# Nanobody variants against an HTH LytTR-type domain-containing protein from Robinsoniella

Target sequence: MKVVIKKIPEDKIEYAALHVHELTPQAEQISSYIENEEYNAVIVPCTADGKIYRIPSESIYIIESVDNVQYVHTREKIFESAKKLYELEKLLPVKFVRVSKSVILHLNKVSVYSPLANGLMKAELDNGASVYISRKYLKDLRALIREGLR

Starting nanobody (both chains numbered sequentially, without an antibody numbering scheme): EVQLQASGGGLVQAGGSLRLSCAASGRTSSAYIMAWFRQAPGKEREFVTAIIGEIIITSYTDSVKGRFTISRDNAKNTVYLEMNSLKPEDTAVYYCATPRSRRLDSVFSPDEYDYWGQGTQVTVSS

In silico complex, binder last:
């Protein structure tokens, strides 16, 4: 597959187009990599039991700050990070979004969004967990969800 | 040190509802993760679900999915398990538990939990 890179004016929306004869598994993988911005993936240094773990951002579901300690939730495990929640927000890819004063959610892990009667939103993750998102954080979240629909 | 007391069990007919409570006392600030487990006669303790902090709920074990709901009242240091559409298979002693540590190798494993309530019996008749 040949790649062509064109510089465009800053007032135009950047995009990628795959010109294929058919949708192959390889073409789907490239499309997903670009849509999920996986080229921005980072390693988060975490600790457990005095050991240092190198946690790839792709494995992270949720980060929650409790008593000034940041707990990094993967599929089943919870690690600690010494980085502040603000620092993690700046370090992590754009699909990591603050959903409360203490919680960052990885949007690529959400399988279902369900609006609730009280104006909150329930985000169901692909590991079966759920996160409840307050009104204050819904505006930015809805914009990102709308971009990912269809 | 945290002390946990599970209550709200009882005898109920199939299709009925119960609400279990788990009240925490002592160092309740350490009860960040609160889990429900259950143990049927002759079986090992089974993870049901957990609540983490205020806004995070884990998966539910498949057999209760859609019927059970966990919630928390931080003012009372109490976690609830609303059980609806109860089945005879739900008959068990229900325990609440919390780990000493907020770092876990598996949220689902009973070996990760250090503080356990006494348990409350739930019996569902046909």
């Amino acid at each position: 597959m040949k790649v062509v890179i064109k510089k465009i004016p800053e007032d135009k929306i950047e995009y990628a187009a795959l010109h294929v004869h058919e949708l192959t598994p390889q073409a789907e993988q490239i499309s997903s990599y670009i849509e999920n911005e996986e080229y921005n993936a980072v390693i988060v240094p975490c600790t457990a039991d005095g050991k240092i773990y190198r946690i790839p951002s792709e494995s992270i579901y949720i980060i929650e700050s409790v008593d000034n300690v940041q707990y990094v939730h993967t599929r089943e495990k919870i690690f600690e990070s010494a980085k502040k929640l603000y620092e993690l927000e700046k370090l992590l890819p754009v699909k990591f979004v603050r959903v409360s004063k203490s919680v960052i959610l990885h949007l690529n892990k959400v399988s279902v969004y369900s609006p609730l009667a009280n104006g909150l939103m329930k985000a169901e993750l692909d590991n079966g967990a759920s996160v409840y998102i307050s009104r204050k954080y819904l505006k930015d979240l809805r914009a990102l969800i709308r971009e990912g629909l269809r | 040190e945290v002390q946990l007391q599970a209550s709200g069990g009882g005898l109920v007919q199939a299709g009925g509802s119960l609400r279990l409570s788990c009240a925490a006392s002592g160092r309740t600030s350490s009860a960040y993760i609160m889990a429900w487990f259950r143990q049927a006669p002759g079986k090992e303790r089974e993870f049901v679900t957990a609540i983490i902090g205020e806004i995070i709920i884990t998966s539910y074990t498949d057999s209760v999915k859609g019927r059970f709901t966990i919630s928390r009242d931080n003012a009372k240091n109490t976690v609830y398990l609303e059980m609806n559409s109860l089945k005879p298979e739900d008959t068990a002693v229900y325990y609440c538990a919390t780990p000493r540590s907020r770092r876990l190798d598996s949220v689902f494993s009973p070996d990760e939990y250090d503080y356990w309530g006494q348990g409350t019996q739930v019996t569902v008749s046909s």

All structures and all gains or losses in binding described here were computational predictions, untested by experiment.

## R102K

The R102K variant ranked far worse than the starting design. In the binder's CDR3, Arg102 had rested against target Val66 and Tyr71 and formed a salt bridge with Asp67. Lysine kept Tyr71 and made side-chain and backbone contact with Ile78, but lost Val66 and Asp67. Positive charge alone therefore seemed insufficient, perhaps because the site suited arginine's longer reach and flat guanidinium group.

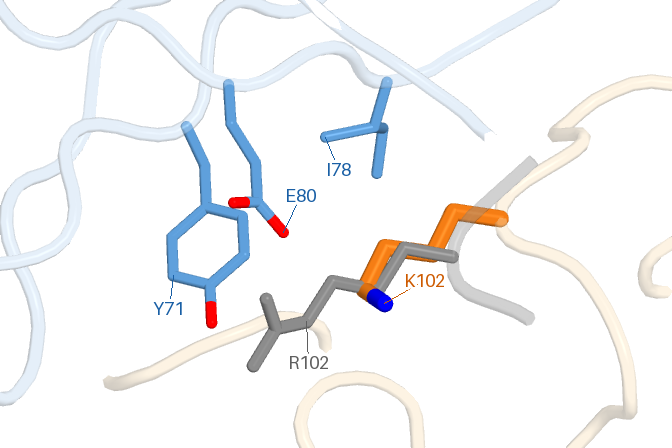
R102K near target Tyr71, Ile78 and Glu80, with the old binder laid onto the new pose (old side chain gray, new one orange, target blue). These views use one predicted model apiece and draw its polar contacts as dashes; the text goes by what most predictions agree on, which may be fewer bonds.

## I56S + R103L

Together, I56S and R103L were expected to give a much weaker binder. In CDR2, Ile56 had leaned on target Ile62 and Glu64, whereas the small, polar serine only grazed Ser130 and Tyr132. In CDR3, leucine kept the contacts of Arg103 with target Ala48 and Phe79 and added Tyr71, Ile78 and Glu80, but gave up a salt bridge to Asp49. Either loss could have been responsible.

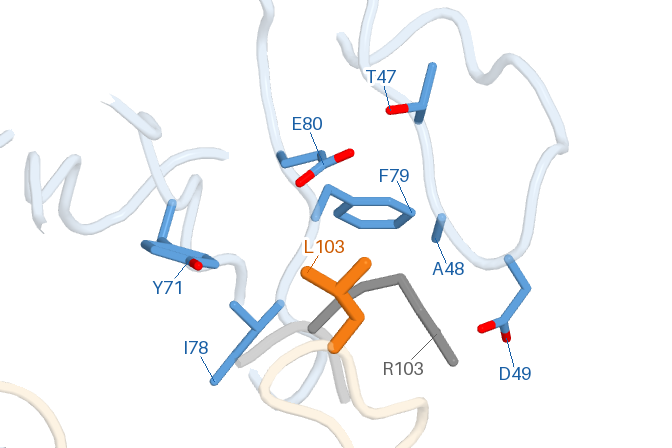
R103L with target Ala48, Asp49, Tyr71, Ile78, Phe79 and Glu80.

## G53N

G53N also ranked far below the starting design. Gly53 in CDR2 had scarcely reached target Glu64, while asparagine hydrogen-bonded to it and met Val66. Elsewhere, binder Ile55 lost target Val131 and binder Arg103 lost target Phe79. The loop may have needed glycine's small size or backbone freedom more than an extra hydrogen bond.

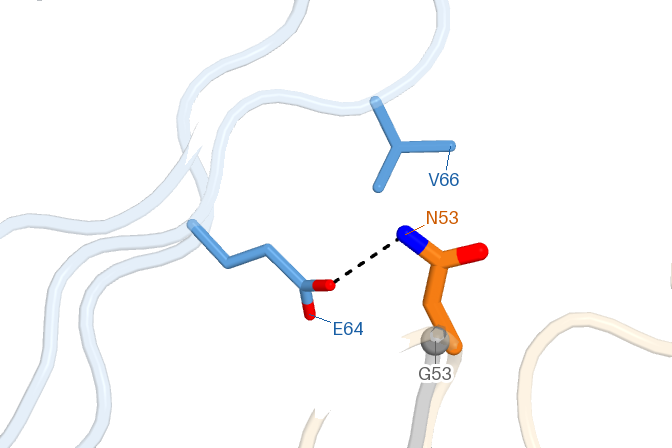
G53N beside target Glu64 and Val66.

## R102E + L104Q

The CDR3 pair R102E + L104Q ranked far worse, and its complex could not be modelled reliably. Glutamate put a negative charge where binder Arg102 had paired with target Asp67, making repulsion plausible. Glutamine replaced Leu104, whose backbone had hydrogen-bonded to that of target Ile78, and its share of the effect was unknown.

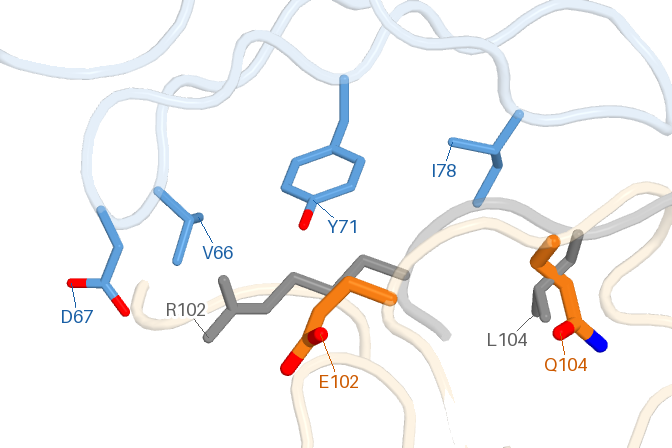
R102E + L104Q with target Val66, Asp67, Tyr71 and Ile78.

## Y32T + S106F

A much weaker binder was expected from Y32T + S106F, again without a dependable binding geometry. Tyr32 in CDR1 had lain against target Glu64 and Val66, hydrogen-bonding to the former, and threonine was probably too short to do likewise. Phenylalanine removed the hydroxyl of Ser106, a CDR3 residue that had hydrogen-bonded to target Glu76. The two effects could not be separated.

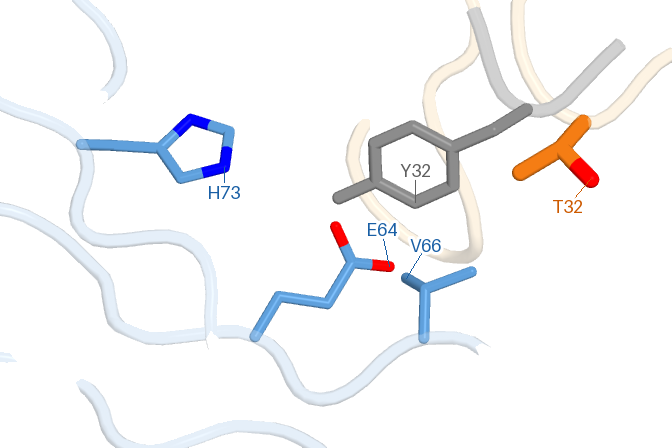
Y32T near target Glu64, Val66 and His73.

## I57V

I57V ranked better than the starting design and was carried forward. Like isoleucine, valine at this CDR2 position formed a backbone hydrogen bond with target Ser130 and sat against Tyr132. Both residues are β-branched and suit pairing with a strand, but the unchanged contacts did not explain the gain.

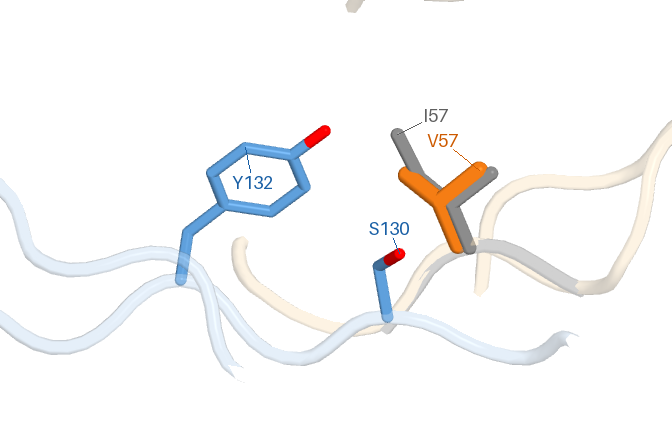
I57V against target Ser130 and Tyr132.

## I56L

I56L ranked far worse than the best design so far. Both isomers touched target Ile62, although binder Arg103 lost target Phe79 in the variant. The local contacts offered little explanation. One possibility was that isoleucine's β-branching supported this stretch of CDR2, a feature that both leucine and the earlier serine lacked.

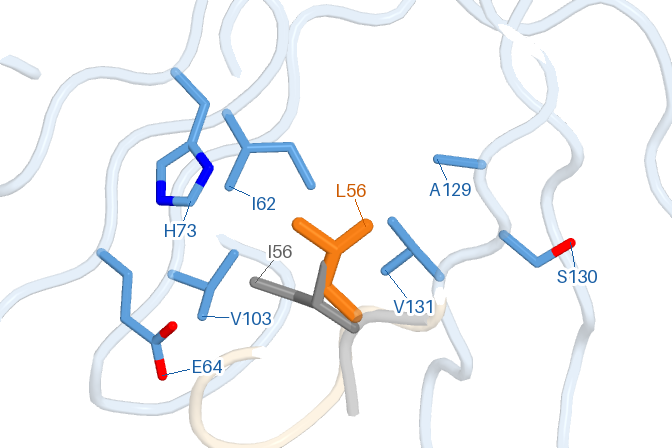
I56L among target Ile62, Glu64, His73 and Val103.

## T58Y + F108W

With T58Y + F108W, the nanobody was expected to be a stronger binder, and both mutations were kept. Thr58 in CDR2 had only skimmed target Gly128 and Ala129, whereas tyrosine lay against His73 and Ala129 and hydrogen-bonded to His73. In CDR3, tryptophan retained the contact of Phe108 with target Glu76 and extended to Arg75. Binder Ser59 also gained a backbone hydrogen bond with target Gly128. The larger aromatic side chains plausibly covered more surface, though neither could be credited alone.

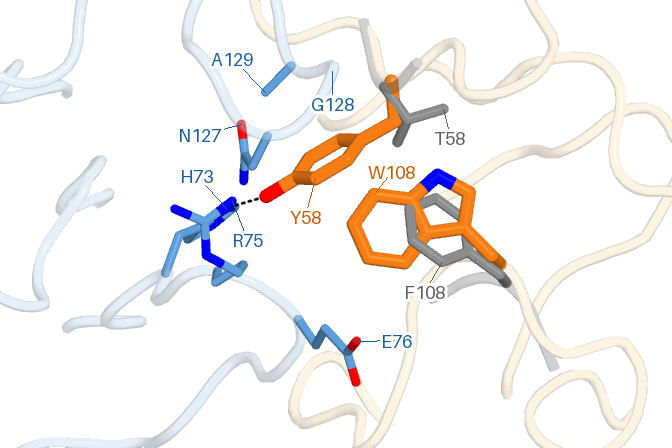
T58Y + F108W with target His73, Arg75, Glu76 and Ala129.

## V107T

V107T fell far below the best design so far in the ranking. Val107 in CDR3 had touched target Ile78, but threonine made no persistent target contact, and neighbouring Trp108 lost target Arg75. The two side chains have similar shapes, suggesting that a hydroxyl was a poor substitute for a methyl group here.

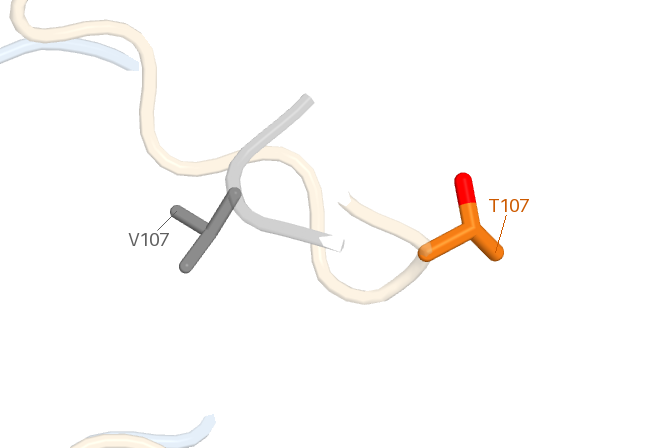
V107T, with the old binder laid onto the new pose and no target residue near enough to be drawn.

## Y58I

Y58I was expected to be a far weaker binder, and no trustworthy arrangement of the complex emerged. Isoleucine offered neither the ring that binder Tyr58 had set against target His73 and Ala129 nor its hydrogen bond to His73. This suggested that the tyrosine mattered in the current design and that hydrophobicity alone could not replace it.

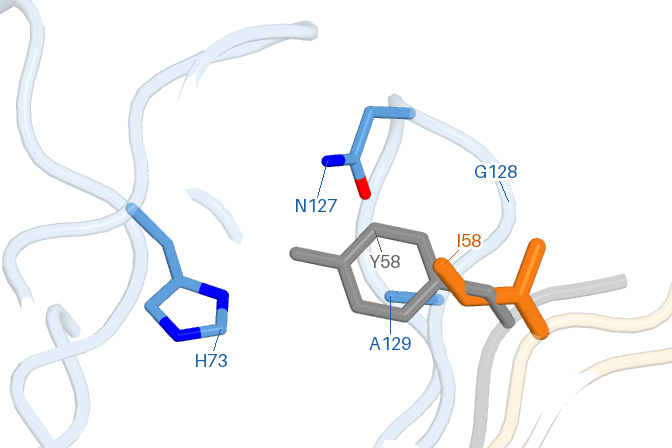
Y58I near target His73, Asn127, Gly128 and Ala129.

## D105G

D105G ranked worse than the best design so far. Asp105 in CDR3 had sat near the similarly charged target Asp49, and glycine removed that pairing while forming a backbone hydrogen bond with target Ile78. However, binder Arg103 switched its salt bridge from target Asp49 to Glu80 and lost Phe79, and binder Val107 left target Ile78. Rearrangement of a more flexible loop may have outweighed any relief of repulsion.

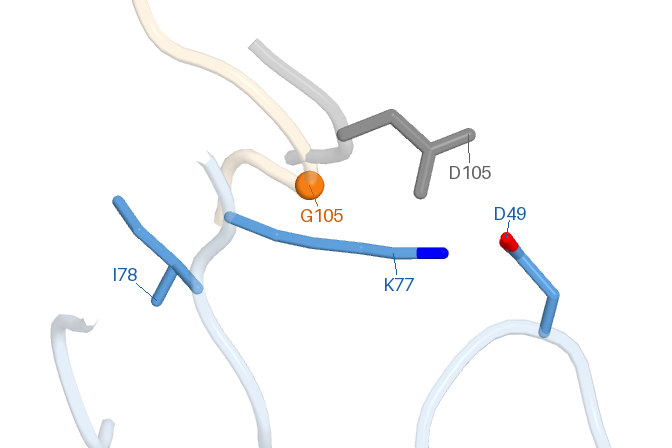
D105G near target Asp49, Lys77 and Ile78.

## Y32K + L104H

The Y32K + L104H variant was expected to be a weaker binder. Lysine in CDR1 only brushed target Val66 and lost the tyrosine's contact and hydrogen bond with Glu64. Histidine in CDR3 reached target Ala48, Asp49 and Glu80 and, like Leu104, hydrogen-bonded to the Ile78 backbone. Binder Arg102 traded target Asp67 for Glu64, and framework Lys65 lost its salt bridge to target Glu124. The new contacts apparently did not offset these losses, but neither mutation was tested alone.

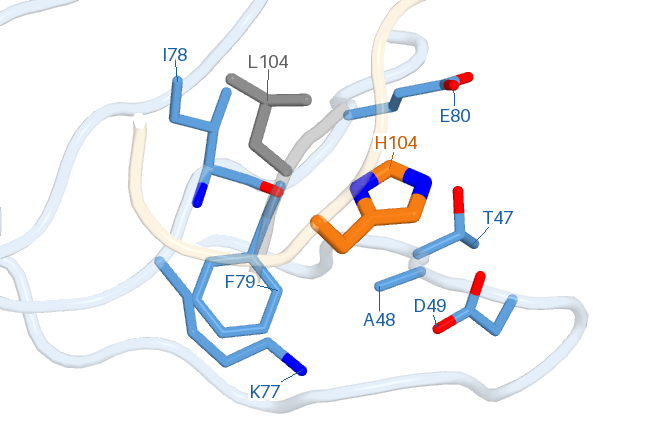
L104H with target Ala48, Asp49, Ile78 and Glu80.

## I52F

I52F ranked better and became the best design so far. In the preceding design, Ile52 of CDR2 had made only glancing contact with target Glu64, His73 and Ile78. Phenylalanine settled against His73 and Ile78, and binder Arg103 gained target Glu80. The ring probably filled space that isoleucine had left open, although binder Ile56 and Trp108 lost target His73 and Arg75, respectively.

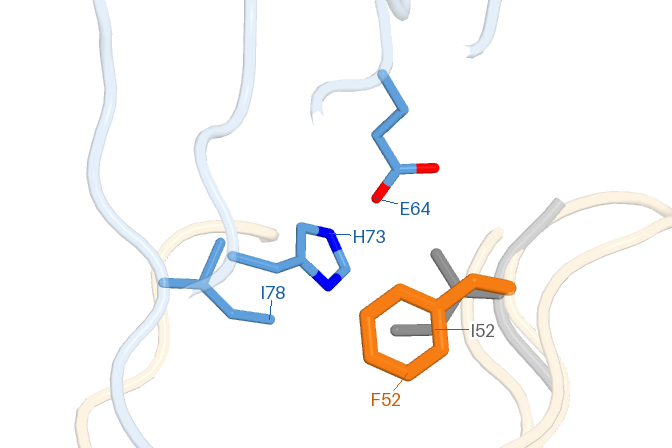
I52F beside target Glu64, His73 and Ile78.

## R103F

R103F ranked worse than the design carrying I52F. Phenylalanine kept target Ala48 and Phe79 and touched Lys77, whose positive charge had been close to the arginine. It lost Glu80 and the Asp49 salt bridge, while binder Tyr32 lost its hydrogen bond to target Glu64. As with the earlier leucine, hydrophobic contact seemed not to make up for the charge pair.

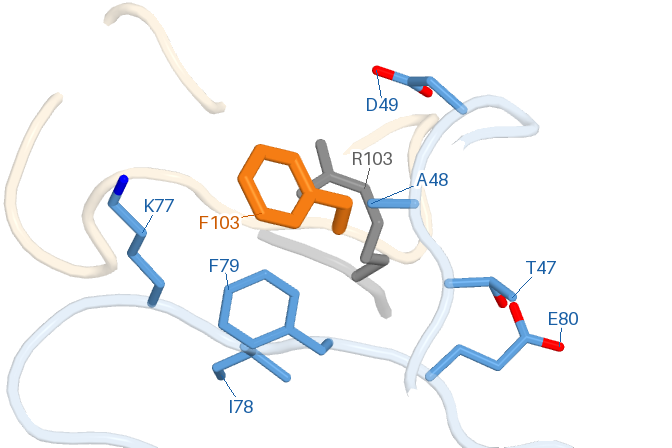
R103F with target Ala48, Asp49, Lys77, Phe79 and Glu80.

## V107A

V107A was expected to be a much weaker binder. By this stage binder Val107 lay only at the fringe of target Glu76 and Ile78, and alanine had no lasting contact. Binder Lys65, Arg103 and Trp108 also lost target Glu124, Glu80 and Glu76, respectively. Together with V107T, this suggested that valine's nonpolar bulk helped position CDR3 even when it had little direct contact.

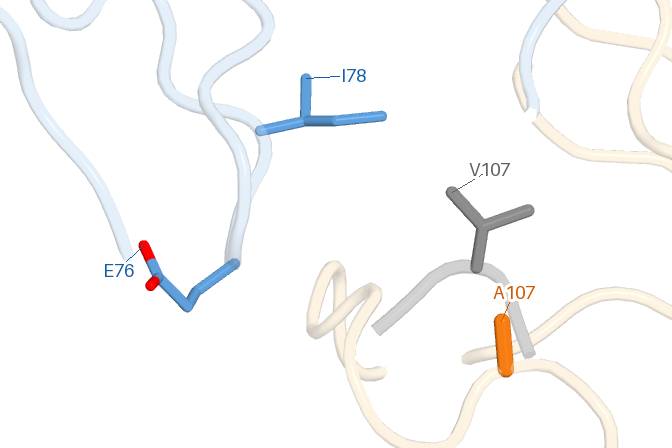
V107A near target Glu76 and Ile78.

## R102F + V107P

Combining R102F and V107P in CDR3 gave a variant that ranked worse. Phenylalanine preserved contact with target Val66 and Tyr71 but could not form the Asp67 salt bridge. Proline, replacing the lightly engaged valine, held no stable target contact, and binder Leu104 no longer nestled against target Ile78. Both mutations could have contributed, consistent with earlier results at these positions.

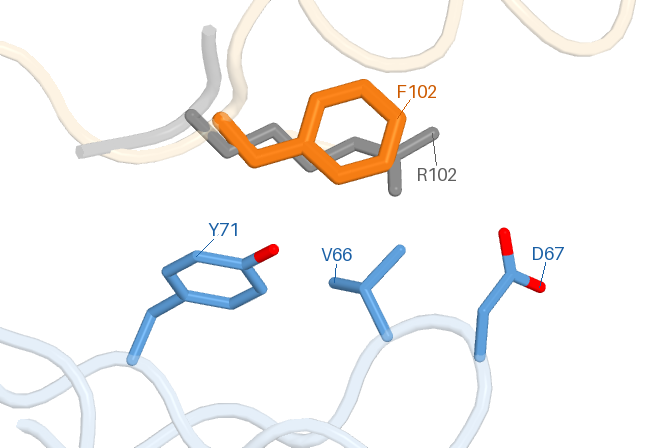
R102F with target Val66, Asp67 and Tyr71.

## I55W

I55W ranked far worse than the best design so far. Ile55 in CDR2 had fitted against target Val103, Val131 and Tyr132, with a backbone hydrogen bond to Tyr132. Tryptophan kept most of this but exchanged Val131 for Ser100 and Ser134. Binder Tyr32 also lost target Glu64, and binder Ile56 lost target Val103. The indole may have been too bulky for the site, displacing nearby contacts.

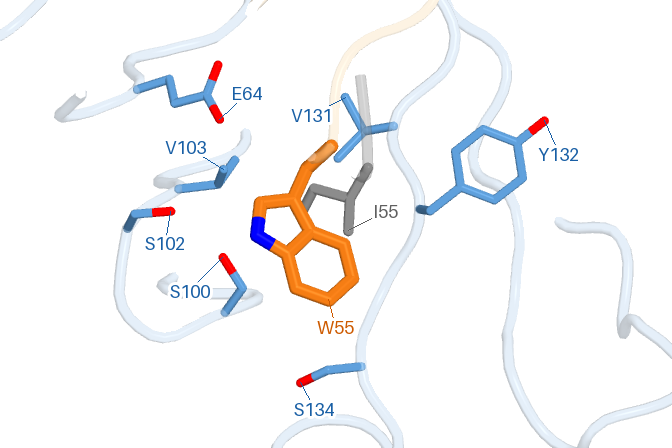
I55W among target Ser100, Val103, Val131, Tyr132 and Ser134.

## Final design and target preferences

The best design overall carried I52F, I57V, T58Y and F108W. It ranked far better than the starting design, and its interface was predicted with confidence.

Final sequence: EVQLQASGGGLVQAGGSLRLSCAASGRTSSAYIMAWFRQAPGKEREFVTAIFGEIIVYSYTDSVKGRFTISRDNAKNTVYLEMNSLKPEDTAVYYCATPRSRRLDSVWSPDEYDYWGQGTQVTVSS

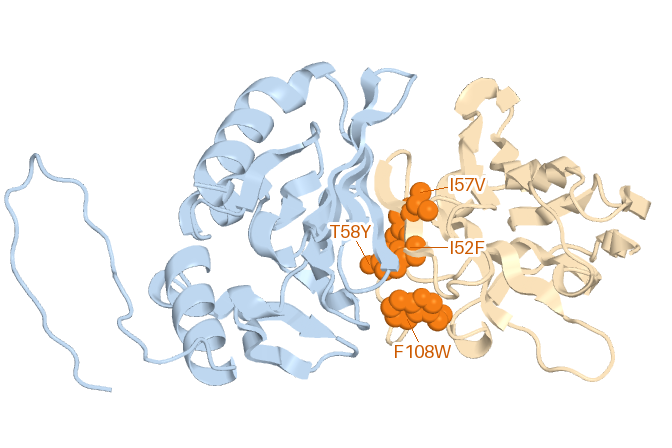
The final complex, with the target pale blue, the binder pale orange and side chains differing from the start shown as orange spheres.

The predictions favored a CDR2 that paired its backbone with target Gly128, Ser130 and Tyr132 through binder Ser59, Val57 and Ile55. Compact, β-branched hydrophobic side chains suited binder positions 55 to 57, against target Ile62, Val103, Val131 and Tyr132. Aromatic residues suited the neighbouring surface, with binder Phe52 and Tyr58 at target His73, and binder Tyr32 at target Glu64 and Val66.

In CDR3, the models favored arginines at 102 and 103, each combining nonpolar contact with a salt bridge, to target Asp67 and Asp49 respectively. Binder Leu104 held target Ile78, binder Asp105 paired with target Lys77, and binder Trp108 covered target Glu76, with Val107 apparently supporting the loop.

The predictions disfavored replacing either arginine, even with lysine at 102, and making Val107 smaller or more polar. They also disfavored asparagine at 53, tryptophan at 55, leucine at 56, isoleucine at 58 and glycine at 105. Added bulk was favored where aromatic rings reached lightly contacted surface, and disfavored where it came at the expense of existing contacts.